# Side-chain requirements at a minibinder interface with SufU

SufU, here from Pseudomonadota, is a zinc-dependent sulfurtransferase. The site considered combines a helix near its N-terminus, cysteine-bearing loops and a basic stretch nearer the C-terminus.

Target sequence: MMDDIYNNRILDFAGNIPRIGILENADAEAVAHSKLCGSKVRIWLKMDGDVITDFAHDVKACALGQASSSIMARHVIGAQASEIRQARDEMLAMLKSDGEGPTGRFEDMRFLKPVKDYKARHASTMLTFDAVVDAIVQIEARRLATAV

Starting sequence of the 93-residue minibinder: GPLAGLSPASIEQLEFEAELGRRVVLYLIEQGANEEQIRWSAEFAVEMFENILRYYQRVARAMRELGIGAEDIDSEYSEEDLLALLDRYAASQ

Structure prediction before any mutation:
Amino acid sequence: MMDDIYNNRILDFAGNIPRIGILENADAEAVAHSKLCGSKVRIWLKMDGDVITDFAHDVKACALGQASSSIMARHVIGAQASEIRQARDEMLAMLKSDGEGPTGRFEDMRFLKPVKDYKARHASTMLTFDAVVDAIVQIEARRLATAV
Amino acid sequence: GPLAGLSPASIEQLEFEAELGRRVVLYLIEQGANEEQIRWSAEFAVEMFENILRYYQRVARAMRELGIGAEDIDSEYSEEDLLALLDRYAASQ
């Protein structure tokens, strides 16, 4: 059971996390964490319109959070806000409702499908999505406030 | 020891976390990663292992004190369920 989660693909992602660091002049910064194990993902984001143009993160997470953050970082540049929201919904469905997982740019998240059997670990895999969506929401809210 | 009172499933999970941390560090060394990257990976592996150990110890103690039996914590309970259990235990103190 646990060996299905910690396969070579997950090890490669967790060991090779791109874009570690900070992003100067980010449009938003957001943090997500798991209260149970203490995993914490902080992200910095820039957007032009609805498109993500730059990304950095600080990942202090278990191997599962490391892997999901690695996949996010590899594919987030050029994504539309709607693509991030859809991928988050598909990720949740994969974990909680036996869905197949994200399609398109985030399809490598499907390597995390075995986590569906470990309910206490779902949150660790979602941290990067929660943080990026939070940052998108911050930017959208700021735009709405300044447009009025 | 530090594993005392933990379920076999919790101990197995901790062993997998330790093994994963070890494999990631060895992989970075083999790929020629710089010394600082290797050190960061090793430090994160230790920190995460200790955090997960403390989490399992807290849950195991709470379940024991509340009279709740669960052999495979991760597969039986969501994070929300475990947080509620820990809150209930804290309130009972």

All structures and effects on binding are computed estimates, plausible but unmeasured. Each mutant is built on, and compared with, the best design so far, called the reference. Target residues are marked as SufU's; all others belong to the binder.

## Helix 1 and the contacts around SufU Leu36

The first mutant is p.Phe16Met + p.Tyr55Phe. Phe16, in helix 1, rests on SufU Met2 and Tyr6, and Tyr55, in helix 2, on SufU Leu36. The pair ranks far better and becomes the reference. Met16 reaches SufU Ile5, Tyr6, Tyr118 and Arg121, while Phe55 covers SufU Lys35 as well as Leu36. Flexible methionine and a less polar ring may both fit more closely, but their effects cannot be separated.

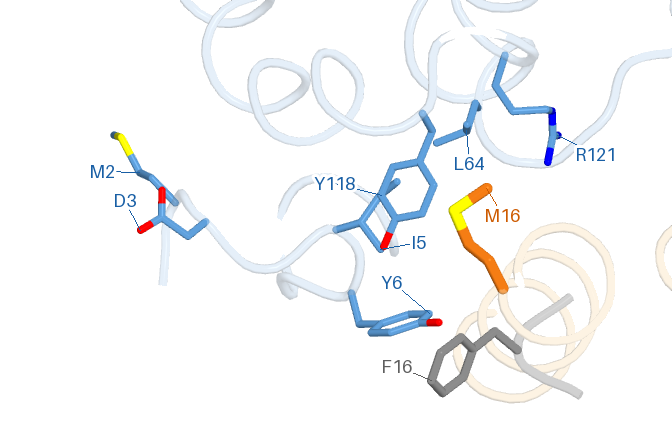
The p.Phe16Met site with SufU Ile5, Tyr6, Tyr118 and Arg121, showing the old side chain in gray, the new in orange and target residues in blue. In every panel, a dashed line is a polar contact in that particular model; the description keeps to bonds found in a majority of the models.

In p.Glu19Tyr + p.Tyr27Lys + p.Ser78Trp + p.Glu79Val, helix 1 exchanges Glu19, against SufU Tyr6, and Tyr27, against SufU Leu11 and Asp12. Loop residue Ser78 grazes SufU Lys119, and Glu79, in helix 3, hydrogen-bonds to SufU Ser34 and Lys35. This mutant ranks worse. The binder shifts, Trp78 meets SufU Lys96, and Val79 cannot make the glutamate's hydrogen bonds, leaving several possible causes.

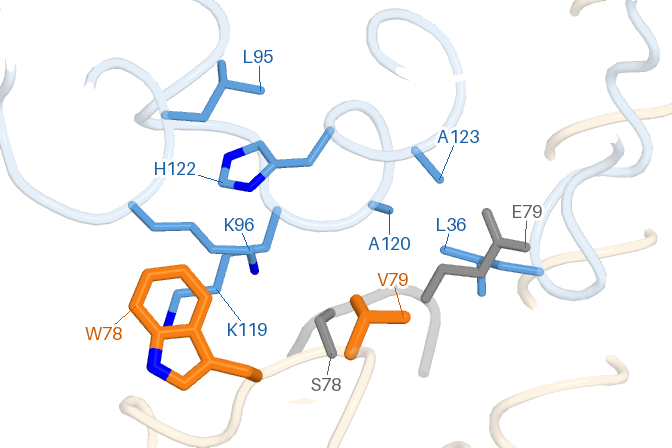
Replacements p.Ser78Trp + p.Glu79Val near SufU Leu36, Lys96 and Lys119.

Taken alone, p.Glu19Tyr + p.Tyr27Lys alters the same helix 1 contacts, including a hydrogen bond from Tyr27 to SufU Asp12. It ranks far worse. Tyr19 finds no stable partner, and Lys27 forms a salt bridge with SufU Asp12 but leaves Leu11. The charge pair apparently cannot repay the lost packing.

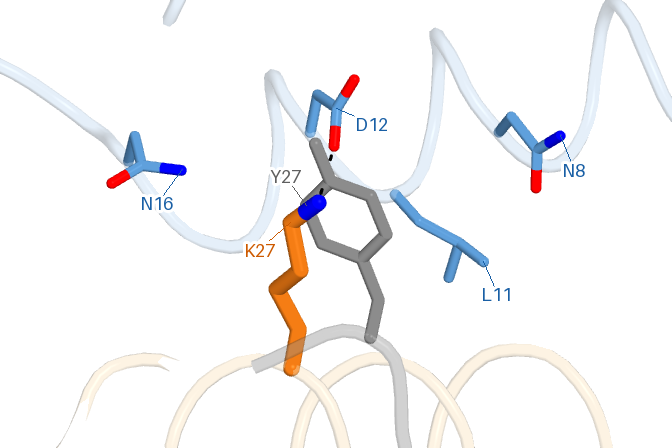
The p.Tyr27Lys site beside SufU Leu11 and Asp12.

The mutant p.Glu12Val + p.Gln13Asp + p.Phe44Tyr + p.Glu79Ser spans three helices. Glu12 touches SufU Tyr118, Gln13 touches SufU Arg121, Phe44 lies on SufU Lys60 and Ala61, and Glu79 bonds to SufU Ser34 and Lys35. The ranking is essentially unchanged, so the reference stands. Asp13 gains a salt bridge to SufU Arg121 while Ser79 lacks the former hydrogen bonds; gains and losses may cancel.

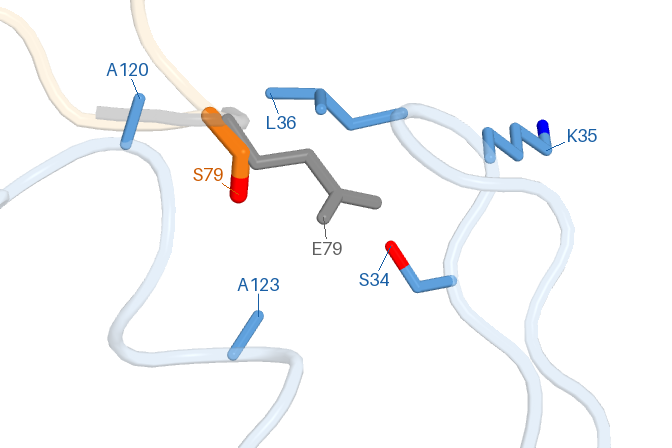
The p.Glu79Ser site with SufU Ser34, Leu36 and Ala120.

In helix 3, p.Asp81Gln replaces a residue with no persistent target contact. It ranks about the same and is not retained. Gln81 also stays clear of SufU, which probably explains the indifference.

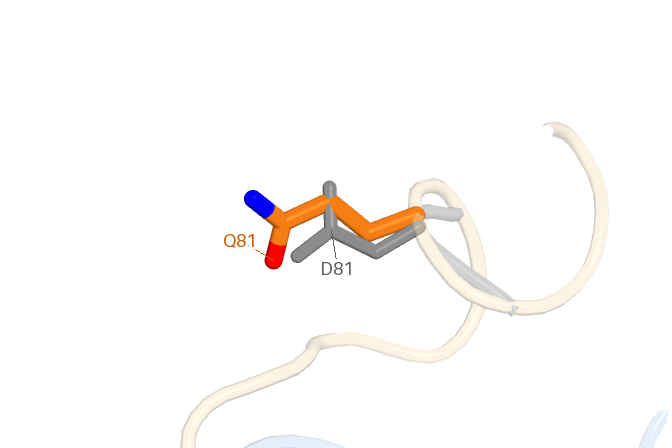
The p.Asp81Gln site, with no target residue near enough to draw.

## Along the face of helix 1

Leu28, which lies over SufU Gly15, is the subject of p.Leu28Tyr. The result ranks far worse. Tyr28 keeps that contact, but Val24 leaves SufU Leu11 and Gln37 loses its hydrogen bonds to SufU Gly15 and Asn16. The larger ring may wedge the surfaces apart.

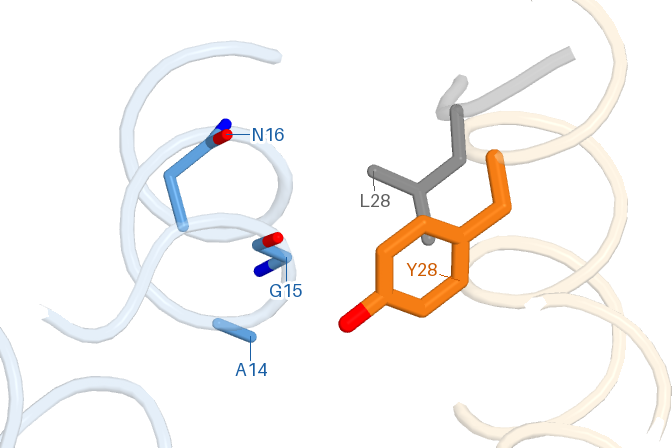
Replacement p.Leu28Tyr opposite SufU Ala14, Gly15 and Asn16.

With p.Glu19Phe, an aromatic ring replaces the glutamate against SufU Tyr6. This mutant ranks far worse. Although Phe19 still touches that tyrosine, Arg23 no longer does, and Val24 and Tyr27 both lose SufU Leu11. A bulky ring here seems to disturb packing farther along the helix, consistent with the Tyr19 mutants.

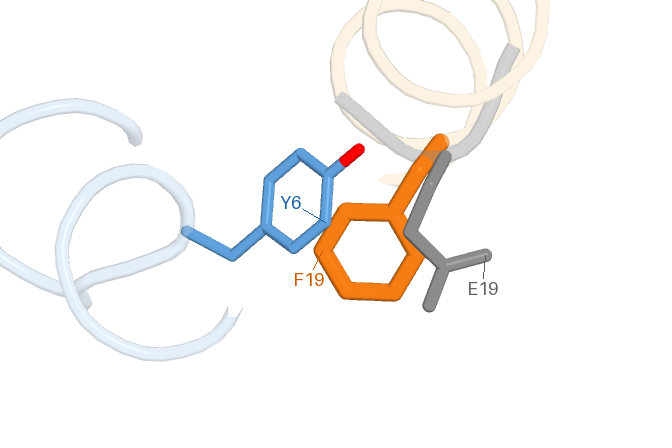
Replacement p.Glu19Phe next to SufU Tyr6.

The pair p.Glu12Val + p.Val24Asn changes Glu12, on SufU Tyr118, and Val24, on SufU Leu11 and Ala14. It ranks far worse. Val12 preserves its contact, whereas Asn24 only skims the nonpolar patch. Because Val12 also appears in a neutral mutant, the polar amide is the likelier cause, though it is not tested alone.

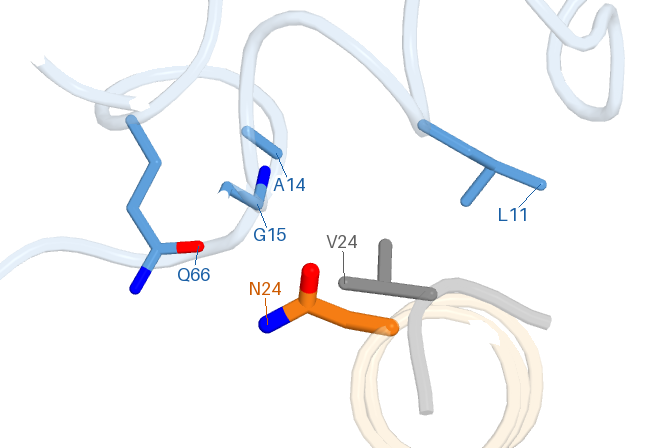
The p.Val24Asn site facing SufU Leu11, Ala14, Gly15 and Gln66.

Next, p.Gln13Asp is made singly, replacing the glutamine that leans on SufU Arg121. It ranks better and is carried forward. Asp13 keeps the packing and adds a salt bridge, so charge complementarity is the probable reason. Its companions in the earlier combination presumably offset this benefit.

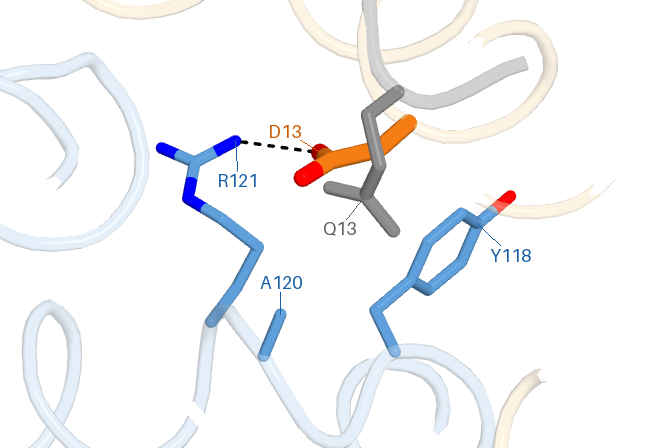
Replacement p.Gln13Asp with SufU Tyr118, Ala120 and Arg121.

## Helix 2, the following loop and their neighbors

The mutant p.Glu17Lys + p.Tyr27His + p.Phe55Tyr + p.Glu79Gln involves Glu17 of helix 1, which is salt-bridged to SufU Arg121. Tyr27 lies on SufU Leu11 and Asp12, while Phe55 and Glu79 engage the SufU segment from Ser34 to Leu36. It ranks far worse, and no reliable binding arrangement is predicted. Repulsion between Lys17 and SufU Arg121 is plausible, but there are no contacts to interpret.

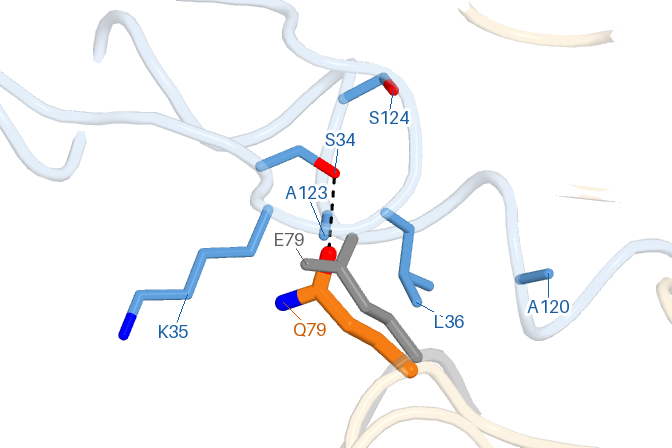
The p.Glu79Gln site with SufU Ser34, Lys35 and Leu36.

In p.Glu15Phe + p.Gln37Glu + p.Glu76Phe + p.Glu79Asp, the original Glu15 of helix 1 brushes SufU Tyr6, and Gln37 of helix 2 hydrogen-bonds to SufU Gly15 and Asn16. Loop residue Glu76 pairs with SufU Lys119, and Glu79 bonds to SufU Ser34 and Lys35. The combination ranks far worse. All these polar links disappear, perhaps because Glu37 lacks the amide donor, Phe76 lacks charge and Asp79 lacks reach.

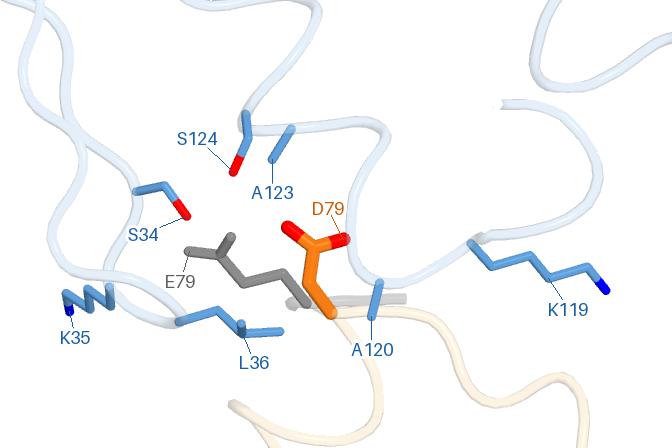
Replacement p.Glu79Asp near SufU Ser34, Lys35 and Ala120.

The replacement p.Phe55Leu exchanges the ring spanning SufU Lys35 and Leu36 for a branched chain. This ranks far worse. Leu55 touches only SufU Leu36, which Ile52 now loses, suggesting that the loop needs a broad surface as well as a hydrophobic one.

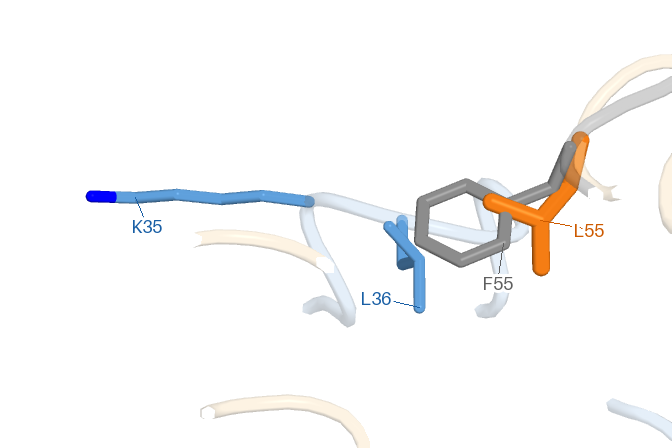
Replacement p.Phe55Leu against SufU Lys35 and Leu36.

In the binder's loop, p.Tyr77Leu changes a residue whose backbone hydrogen-bonds to that of SufU Ala120. The ranking hardly moves, and the reference is kept. The bond survives, as expected of a main-chain interaction, although Glu76 loses its salt bridge to SufU Lys119.

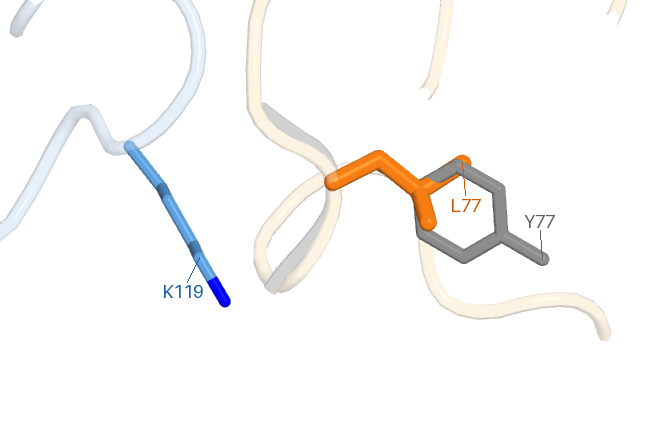
The p.Tyr77Leu site near SufU Lys119.

Asn51, in helix 2, touches SufU Cys37 and hydrogen-bonds to its backbone. The mutant p.Asn51Val ranks worse. Valine maintains the contact but has no polar side-chain group, so the missing hydrogen bond is the likely cost.

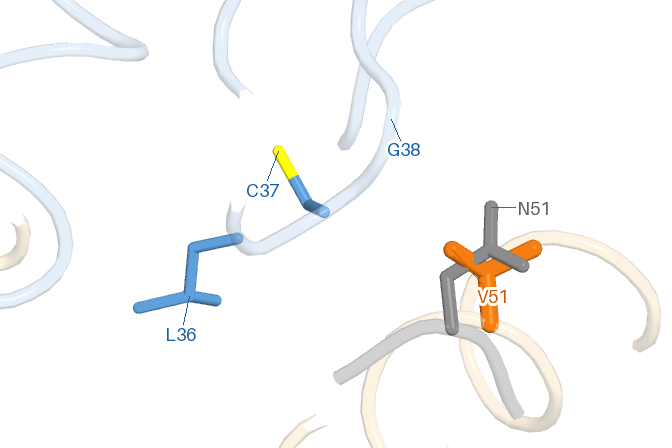
Replacement p.Asn51Val beside SufU Leu36, Cys37 and Gly38.

The mutant p.Phe44Gln + p.Ile52Ser + p.Glu76Asn + p.Tyr77Pro alters helix 2, where Phe44 rests on SufU Lys60 and Ile52 on SufU Leu36 and Cys37, and the loop, where Glu76 and Tyr77 engage SufU Lys119 and Ala120. It ranks better and becomes the reference. Gln44 hydrogen-bonds to the backbone of SufU Ala61, Ser52 to SufU Arg121, and Asn76 to the backbone of SufU Asp117 and Lys119. Pro77 retains the main-chain bond and may stiffen the loop. Satisfying these polar groups probably helps, although no single replacement can be credited.

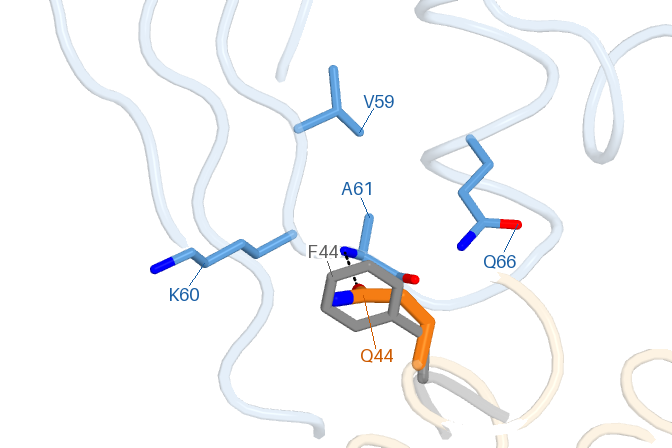
The p.Phe44Gln site with SufU Lys60, Ala61 and Gln66.

## The interface as a whole

The best design overall carries p.Gln13Asp + p.Phe16Met + p.Phe44Gln + p.Ile52Ser + p.Tyr55Phe + p.Glu76Asn + p.Tyr77Pro. It ranks far better than the start, and its interface is predicted with confidence.

Final sequence: GPLAGLSPASIEDLEMEAELGRRVVLYLIEQGANEEQIRWSAEQAVEMFENSLRFYQRVARAMRELGIGAEDIDSNPSEEDLLALLDRYAASQ

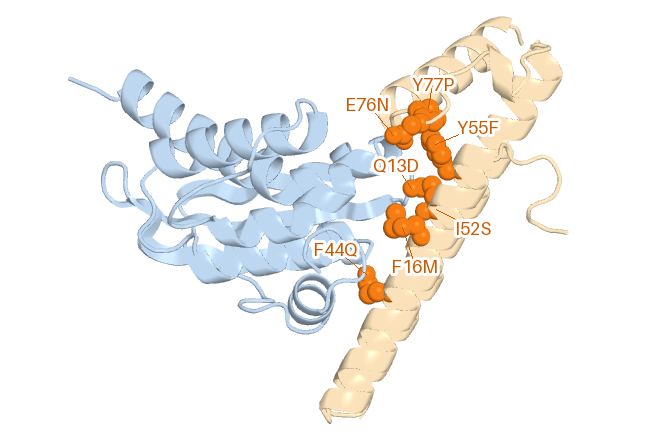
The final complex, with SufU in pale blue, the binder in pale orange and side chains that differ from the start as orange spheres.

The predictions favor acidic residues at positions 13 and 17 facing SufU Arg121, with methionine at 16 alongside. Along SufU's N-terminal region, they favor aliphatic side chains at 20, 24 and 28, supported by Glu19, Tyr27 and Gln37. The SufU segment from Ser34 to Cys37 is best matched by phenylalanine at 55 and hydrogen bonds from Asn51 and Glu79. Gln44, Ser52, Asn76 and Pro77 are favored as a group, while positions 77 and 81 tolerate the single replacements tried.

Single replacements argue against phenylalanine at 19, tyrosine at 28, valine at 51 and leucine at 55. Combined mutants argue, less directly, against a polar residue at 24, lysine at 17 or 27, an acid at 37 and a shorter side chain at 79.